# An antibody interface with the molybdopterin synthase sulfur carrier subunit

The target is the molybdopterin synthase sulfur carrier subunit from Actinomyces.

Target sequence: MPPSPETASTAHAESLPETSSESPPETLSVTLRYFAAAAEAAGHPEERLDLPAGTTLAGLREQLAGRDLEMARVIPICSFLVNSVSTPADSLTPLAHGDAVDVLPPFAGG

Starting antibody Fv, with the heavy chain (HC) and light chain (LC) each numbered sequentially: VH: QVQLQESGPGLVKPSETLSLTCTVSGFSVSNYFWHWVRQAPGKGLEWLGVILFNALPEYNTPFTSRLTISVDTSKNQFSLKLSSVTAADTAVYYCARSEGGGLNHWGQGTLVTVSS VL: EIVLTQSPDFQSVTPKEKVTITCRASQSVSKYLHWYQQKPDQSPKLLIKHVSKLQSGIPSRFSGSGSGTDFTLTINSLEAEDAATYYCQQSTALSVTFGQGTKLEIK

Backbone model:
Amino acid sequence: MPPSPETASTAHAESLPETSSESPPETLSVTLRYFAAAAEAAGHPEERLDLPAGTTLAGLREQLAGRDLEMARVIPICSFLVNSVSTPADSLTPLAHGDAVDVLPPFAGG
Amino acid sequence: QVQLQESGPGLVKPSETLSLTCTVSGFSVSNYFWHWVRQAPGKGLEWLGVILFNALPEYNTPFTSRLTISVDTSKNQFSLKLSSVTAADTAVYYCARSEGGGLNHWGQGTLVTVSS
Amino acid sequence: EIVLTQSPDFQSVTPKEKVTITCRASQSVSKYLHWYQQKPDQSPKLLIKHVSKLQSGIPSRFSGSGSGTDFTLTINSLEAEDAATYYCQQSTALSVTFGQGTKLEIK
Repeated sequence: MPPSPETASTAHAESLPETSSESPPETLSVTLRYFAAAAEAAGHPEERLDLPAGTTLAGLREQLAGRDLEMARVIPICSFLVNSVSTPADSLTPLAHGDAVDVLPPFAGG
Repeated sequence: QVQLQESGPGLVKPSETLSLTCTVSGFSVSNYFWHWVRQAPGKGLEWLGVILFNALPEYNTPFTSRLTISVDTSKNQFSLKLSSVTAADTAVYYCARSEGGGLNHWGQGTLVTVSS
Repeated sequence: EIVLTQSPDFQSVTPKEKVTITCRASQSVSKYLHWYQQKPDQSPKLLIKHVSKLQSGIPSRFSGSGSGTDFTLTINSLEAEDAATYYCQQSTALSVTFGQGTKLEIK
């Protein structure tokens, strides 16, 4: 249920959404940058990831840790920066489209 | 470049502990995922476990009660101990490093025979 | 445990033929499926990571495809040096498993 400033919707707007009522949720894109053991676990130093709107850093962290064995081992010990700002791994603040998320294990820069 | 070398006794008596060490050159053992994999003669590859420096190791389920994988950062080594061995544990043992879940660097392997 | 079943177990092949080896997972491994080559008395060598990412130094005649539970390694125009045993391996669970291997011999 989106913020209902769009409930100021005109009859025109409501006619349009019915044909796409089963469309996926609106998405946002973030850029992930992995360092040291996190890059080794991910298998690449960065990636772009599409996420459902409303995804938080906590939710992103769970998704990354659920990918495979190595991500499951490394992600729980990582620190995170969102747009170069240290952010608690359990943050419930939604990510924004275009955010850069840095994933830093304890021995980054080694 | 990265070099991995297994070392340890090639013969172990039944019921004793198999102990191997992997010496790492070219990179710090502290920053990567380190695996043990074995291969019985004429058989396929069997994964034993993995360790990331200061995280708990993960072991293949059949080995959880017998297997210890550990890291010694001062010697740049990681190790395998497998207790209560039988003839079924006779194999070539490999240490390896992974990236993205693929084991892209391997030691040359060392044969360990379990025999009286 | 995720079981990887390769097919065939063994294949005798003629040089320059196209060879395919399949790997079927007992449950989805997403894209976390890798391929190895092992020659007699040698360590395994990673050929392909994440289904289709060819590793540095591996000839372009090797390719991988698939997703989910069904994966294929293809050797396009086999060379004599490709005689080896091939393994698939998954890394999506909390443990790693290998397929049982496929041995290729040259006729």

Every structure and binding outcome described here is computed rather than measured.

## The loops facing target Glu40, Leu69 and Arg73

Design 1 introduces HC E99R in CDR-H3, where the original glutamate lies against target Glu40, bringing two negative charges together. The mutation is predicted to improve binding, and this design becomes the current lead. HC Arg99 stays against target Glu40 and also reaches Gly43, while HC Phe33 gains contact with the same glutamate. Replacing a repulsive charge with a complementary one is the likely reason.

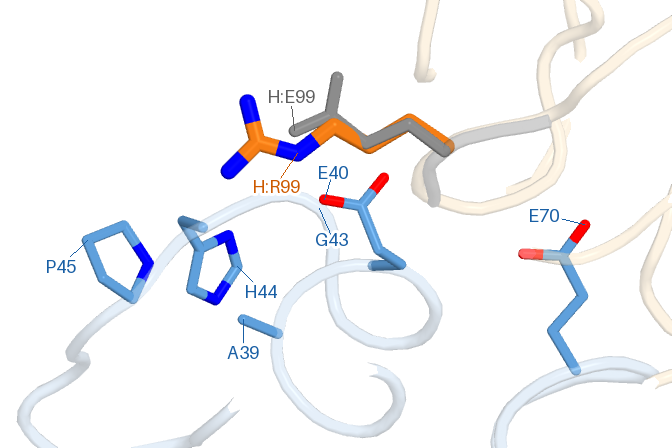
HC E99R is shown with the old side chain in gray, the new one in orange and target residues, including Glu40, Gly43 and Glu70, in blue. Each close-up shows one of several predicted models, with close polar atoms joined by dashes; the text counts only contacts that most of the models share.

Design 2 makes HC L52G/L56K in CDR-H2. HC Leu52 rests against target Ala37 and Val74, and HC Leu56 hydrogen-bonds through its backbone to target Arg73. The pair is predicted to be strongly deleterious and is dropped. No reliable binding pose emerges, so there are no new contacts to interpret. Glycine may leave a hydrophobic patch uncovered, and lysine may be repelled by target Arg73, but their effects cannot be separated.

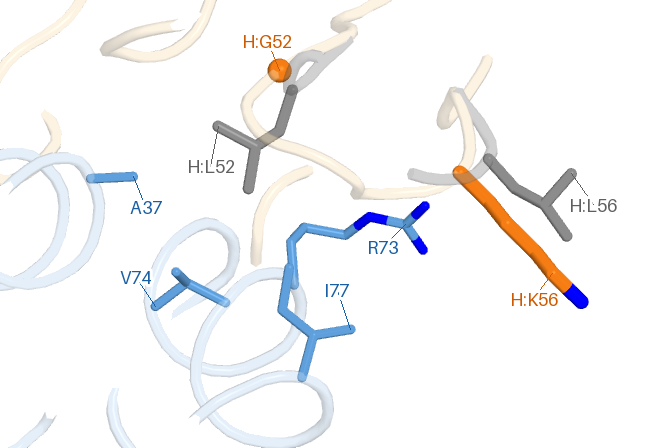
HC L52G/L56K is overlaid on the earlier design's pose, beside target Ala37, Arg73, Val74 and Ile77.

Design 3 combines HC L56P/LC L94S, replacing the leucine whose backbone bonds to target Arg73 and a CDR-L3 leucine that grazes target Leu69. It is expected to enhance affinity, and both mutations are carried forward. HC Pro56 keeps the backbone bond, and LC Ser94 remains at the fringe of target Leu69, so the contacts do not explain the gain. Proline might stiffen its loop, or serine might better suit a peripheral site.

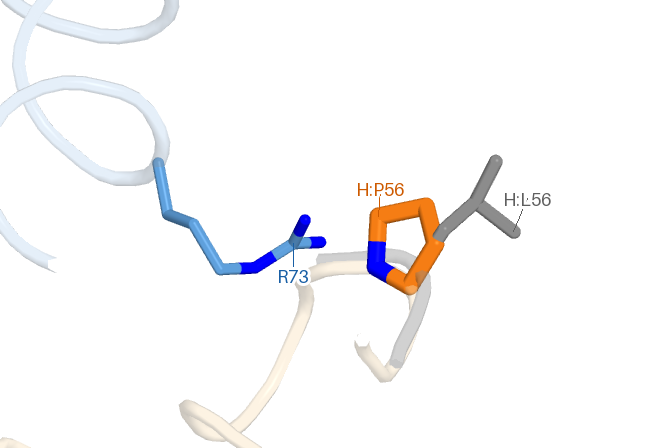
HC L56P is shown beside target Arg73.

Design 4 makes LC A93G at another position that only brushes target Leu69. The mutation is predicted to be beneficial and joins the current lead. Glycine makes the same marginal contact, which leaves the cause uncertain. Its small size or greater backbone freedom may help CDR-L3 settle.

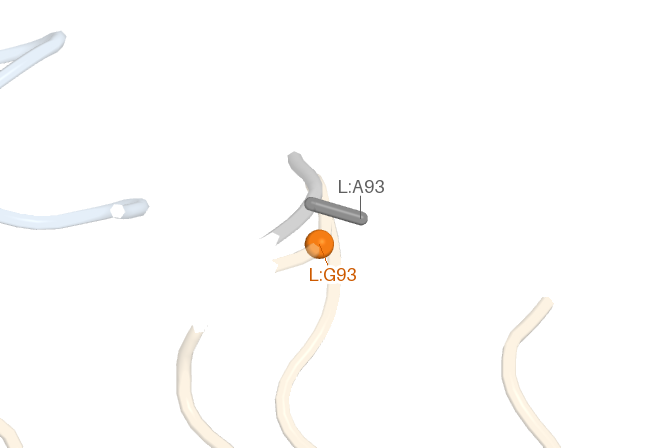
LC A93G is shown with no target residue close enough to be drawn.

## Heavy-chain contacts with the charged helices

Design 5 introduces HC E58D/G101N. HC Glu58 lies along target Arg73 and forms a salt bridge with it, while the backbone of HC Gly101 hydrogen-bonds to target Glu70. The combination is predicted to impair binding severely and is set aside. HC Asp58 nevertheless keeps the salt bridge, and HC Asn101 adds hydrogen bonds to target Asp68 and the Glu70 backbone. LC Gly93 also gains a backbone bond to target Leu69. These contacts do not account for the loss, which may reflect strain or the cost of burying polar groups.

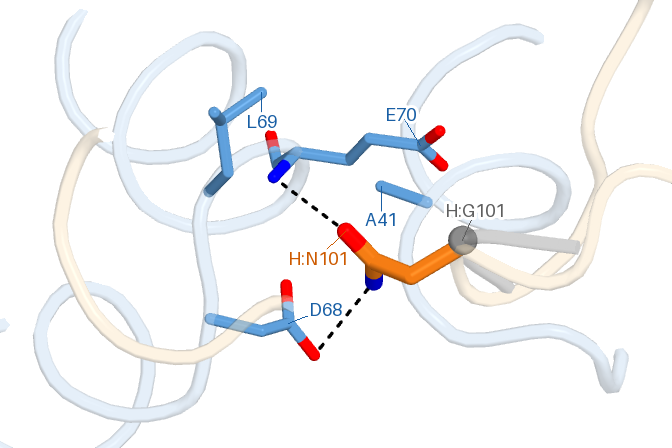
HC G101N is shown among target Ala41, Asp68, Leu69 and Glu70.

Design 6, HC E58L, replaces the glutamate paired with target Arg73 by a hydrophobic residue. It is predicted to be neutral, so the current lead keeps glutamate. HC Leu58 lies against target Leu69 and Arg73, and HC Phe33 also reaches that arginine. Nonpolar contact plausibly compensates for the missing salt bridge.

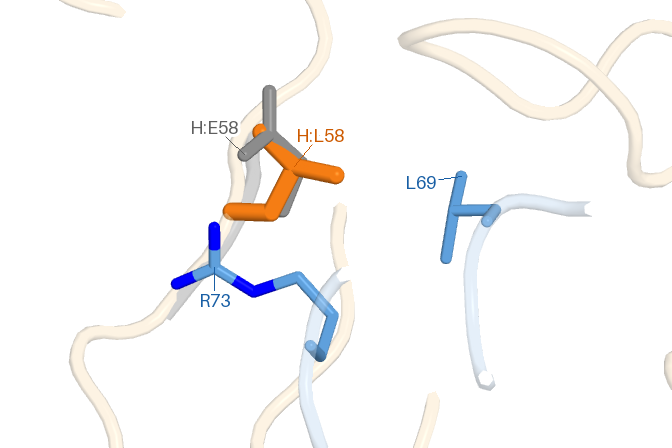
HC E58L is shown next to target Leu69 and Arg73.

Design 7 makes HC Y32R in CDR-H1, where the tyrosine leans on target Glu40. Predicted affinity is essentially unchanged, and the current lead stands. The arginine keeps that contact, HC Arg97 gains a salt bridge to target Glu40, and HC Asn31 settles against target Ala36 and Ala37. With HC Arg99 already beside the glutamate, further positive charge may offer little.

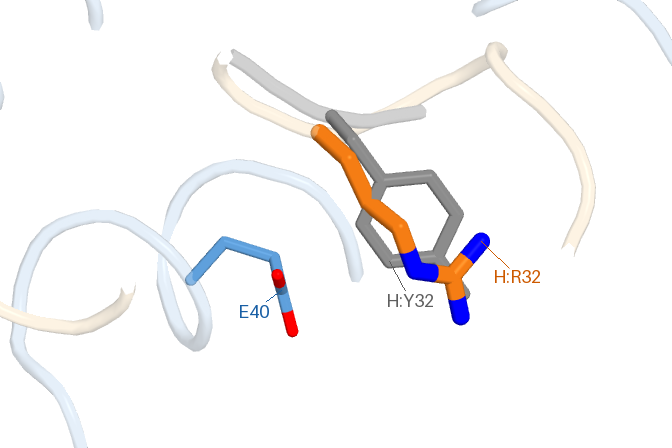
HC Y32R is shown beside target Glu40.

Design 8, HC G101A, adds a methyl group to the residue whose backbone bonds to target Glu70. It is expected to reduce affinity and is not kept. The hydrogen bond survives, and the alanine now presses against the glutamate. This turn of CDR-H3 may have little spare room, or may need a conformation that glycine adopts most easily.

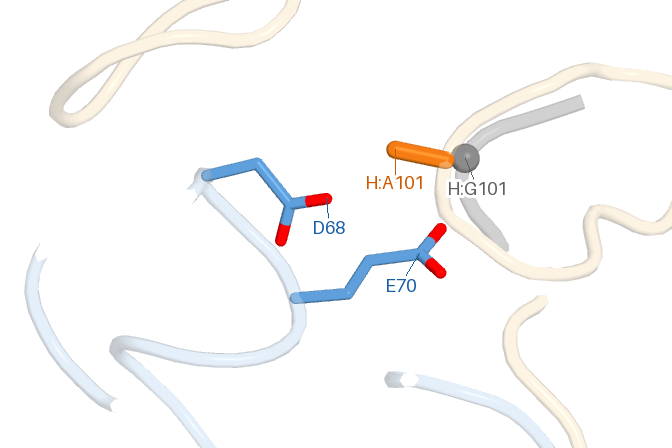
HC G101A is shown near target Asp68 and Glu70.

Design 9 combines HC N54F/G101K, changing an asparagine with no persistent target contact and the glycine bonded to target Glu70. It is predicted to be strongly deleterious and is discarded. The modelled pose is too uncertain to reveal contacts. Lysine might seem suited to this acidic surface, but it could disturb a turn that disfavors even alanine. The phenylalanine may contribute as well.

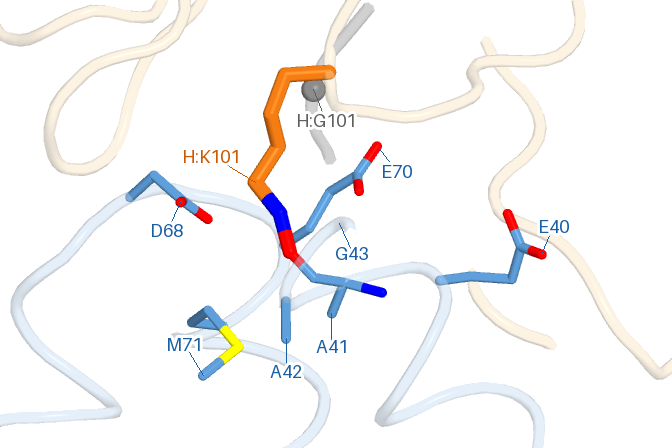
HC G101K is shown with target residues including Glu40, Asp68, Glu70 and Met71.

Design 10 makes HC G101N alone, again at the backbone contact with target Glu70. The mutation is predicted to impair binding, and glycine stays. As in design 5, asparagine adds hydrogen bonds to target Asp68 and the Glu70 backbone, and LC Gly93 bonds to target Leu69. HC Phe33 also meets target Arg73. The extra contacts apparently cannot repay the cost of replacing glycine. The larger loss in design 5 suggests that the shorter HC Asp58 adds a penalty there, despite keeping its salt bridge.

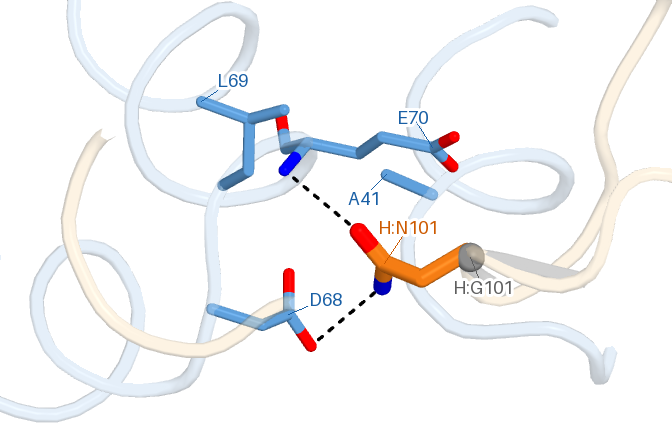
HC G101N is shown beside target Ala41, Asp68, Leu69 and Glu70.

## The rim of the interface

Design 11, LC G93H, places a ring where glycine skims target Leu69. It is predicted to be deleterious and is not adopted. Histidine makes no closer contact with the target. Since glycine is favored over both alanine and histidine, the preference probably arises from the shape of the loop itself.

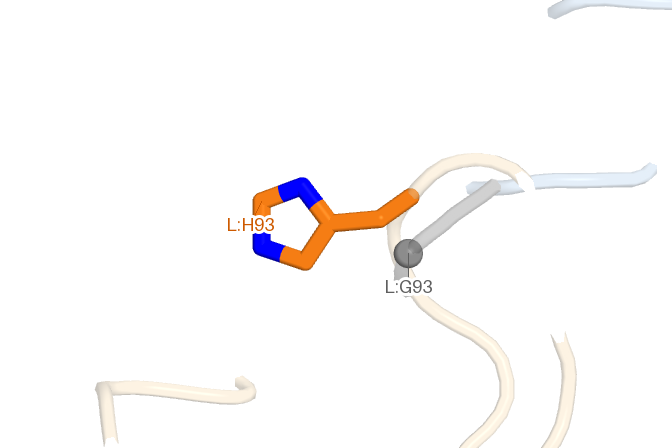
LC G93H is shown without target residues, none being near enough to draw.

Design 12 introduces HC N31I, where asparagine lightly touches target Ala36, Ala37, Glu40 and Phe107. The mutation is expected to reduce affinity, so asparagine remains. Isoleucine sits against target Ala36, but HC Glu58 loses its close packing with target Arg73, and HC Arg99 loses contact with target Gly43. The branched side chain may gain its local fit by unsettling other loops.

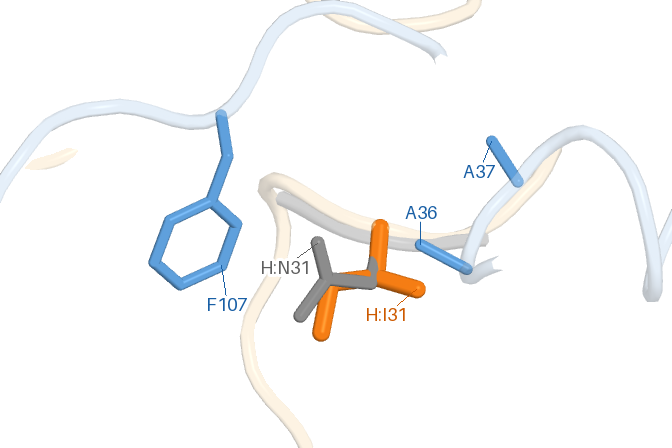
HC N31I is shown near target Ala36, Ala37 and Phe107.

Design 13 combines HC Y32R/A55V, replacing the tyrosine against target Glu40 and an alanine that just reaches target Arg73. It is predicted to improve binding and becomes the current lead. HC Val55 now fits against target Arg73. HC Arg32 keeps the contact with target Glu40 and HC Arg97 again forms a salt bridge to it, while HC Arg99 leaves target Gly43. Because HC Y32R alone is predicted to be neutral, the gain probably depends on valine's larger nonpolar surface, either by itself or together with the new arginine.

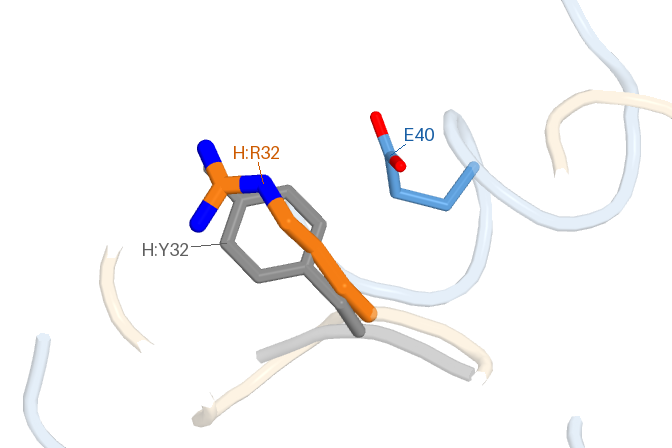
HC Y32R is shown next to target Glu40.

## CDR-L3 and the center of the interface

Design 14 makes LC T92G, removing a side chain in glancing contact with target Arg67, Asp68 and Leu69. It is predicted to be neutral and is not carried forward. Glycine still brushes the first two but no longer reaches the leucine, suggesting that the threonine contributes little.

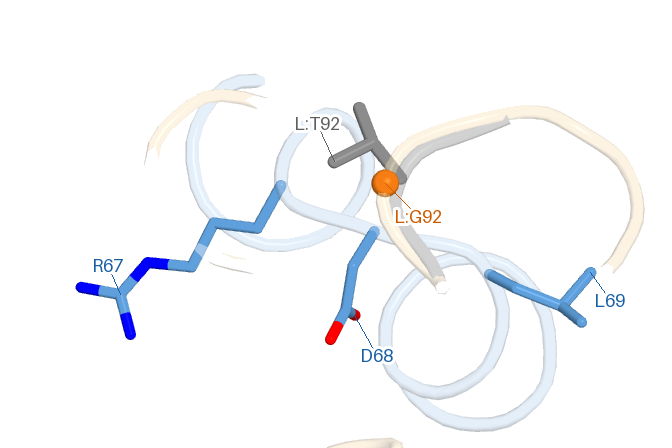
LC T92G is shown alongside target Arg67, Asp68 and Leu69.

Design 15 introduces HC S30N/LC S91N. HC Ser30 rests against target Ala108, and LC Ser91 shares a backbone hydrogen bond with target Leu69. Affinity is expected to stay about the same, and both serines are retained. LC Asn91 preserves the backbone bond and adds hydrogen bonds to target Asp68 and Glu70. However, HC Asn30 makes no lasting contact, and HC Gly101 loses its bond to target Glu70. The gains and losses may cancel.

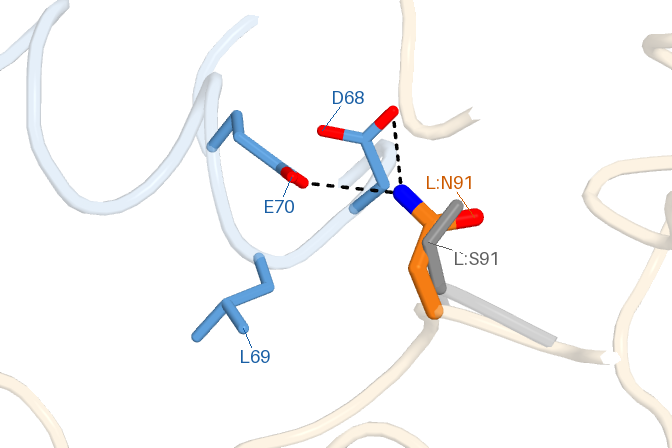
LC S91N is shown with target Asp68, Leu69 and Glu70.

Design 16 makes HC F33L/G100R. The ring of HC Phe33 spans target Glu40, Ala41 and Glu70, while HC Gly100 bonds backbone to backbone with target Glu40. The pair is predicted to impair binding greatly and is rejected. The pose shifts, placing HC Leu33 against target Leu69, Glu70 and Arg73, and HC Arg100 against target Ala41, Gly43 and Glu70. New contacts include a salt bridge from HC Arg32 to target Glu40, but HC His35, Leu52 and Arg97 lose their links to target Glu70, Ala37 and Glu40, respectively. Losing the ring, crowding CDR-H3 or both could cause this rearrangement.

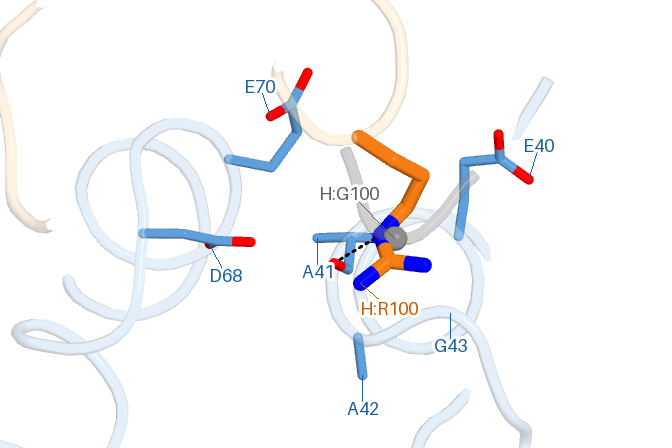
HC G100R is shown among target residues including Glu40, Ala41, Gly43 and Glu70.

## The assembled interface

Design 13 is the best overall, carrying HC Y32R/A55V/L56P/E99R and LC A93G/L94S. It is predicted to bind far better than the starting antibody, and its interface is modelled with confidence.

Final sequence: VH: QVQLQESGPGLVKPSETLSLTCTVSGFSVSNRFWHWVRQAPGKGLEWLGVILFNVPPEYNTPFTSRLTISVDTSKNQFSLKLSSVTAADTAVYYCARSRGGGLNHWGQGTLVTVSS VL: EIVLTQSPDFQSVTPKEKVTITCRASQSVSKYLHWYQQKPDQSPKLLIKHVSKLQSGIPSRFSGSGSGTDFTLTINSLEAEDAATYYCQQSTGSSVTFGQGTKLEIK

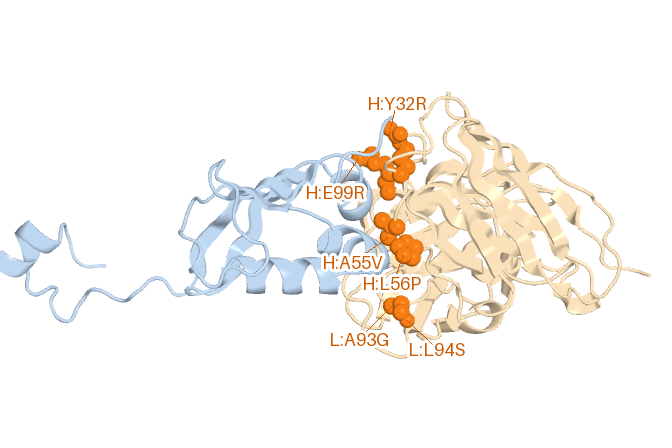
The final complex is shown with the target in pale blue, the binder in pale orange and side chains that differ from the start as orange spheres.

The predictions favor positive charge near target Glu40, which in the final design forms salt bridges with HC Arg97 and Arg99. Target Glu70 is instead held by hydrogen bonds from HC His35, Ser98 and the Gly101 backbone. Aromatic and aliphatic side chains surround these polar contacts: HC Phe33 spans target Glu40, Ala41 and Glu70, HC Leu52 covers target Ala37 and Val74, and HC Trp47 meets target Leu69. LC Ser91 bonds to that leucine's backbone, and LC Tyr32 lies against target Arg67 and Asp68.

Around target Arg73, the favored arrangement has a compact hydrophobic residue at HC 55, a backbone hydrogen bond from HC 56, and either glutamate or leucine at HC 58. Glycine is preferred at HC 101 and LC 93. The predictions argue against glutamate at HC 99 and isoleucine at HC 31 and, on the evidence of paired mutations only, against shrinking HC Phe33 or Leu52 or enlarging HC Gly100. They favor matching charge and shape while preserving these glycines, even where a larger side chain would make more contacts.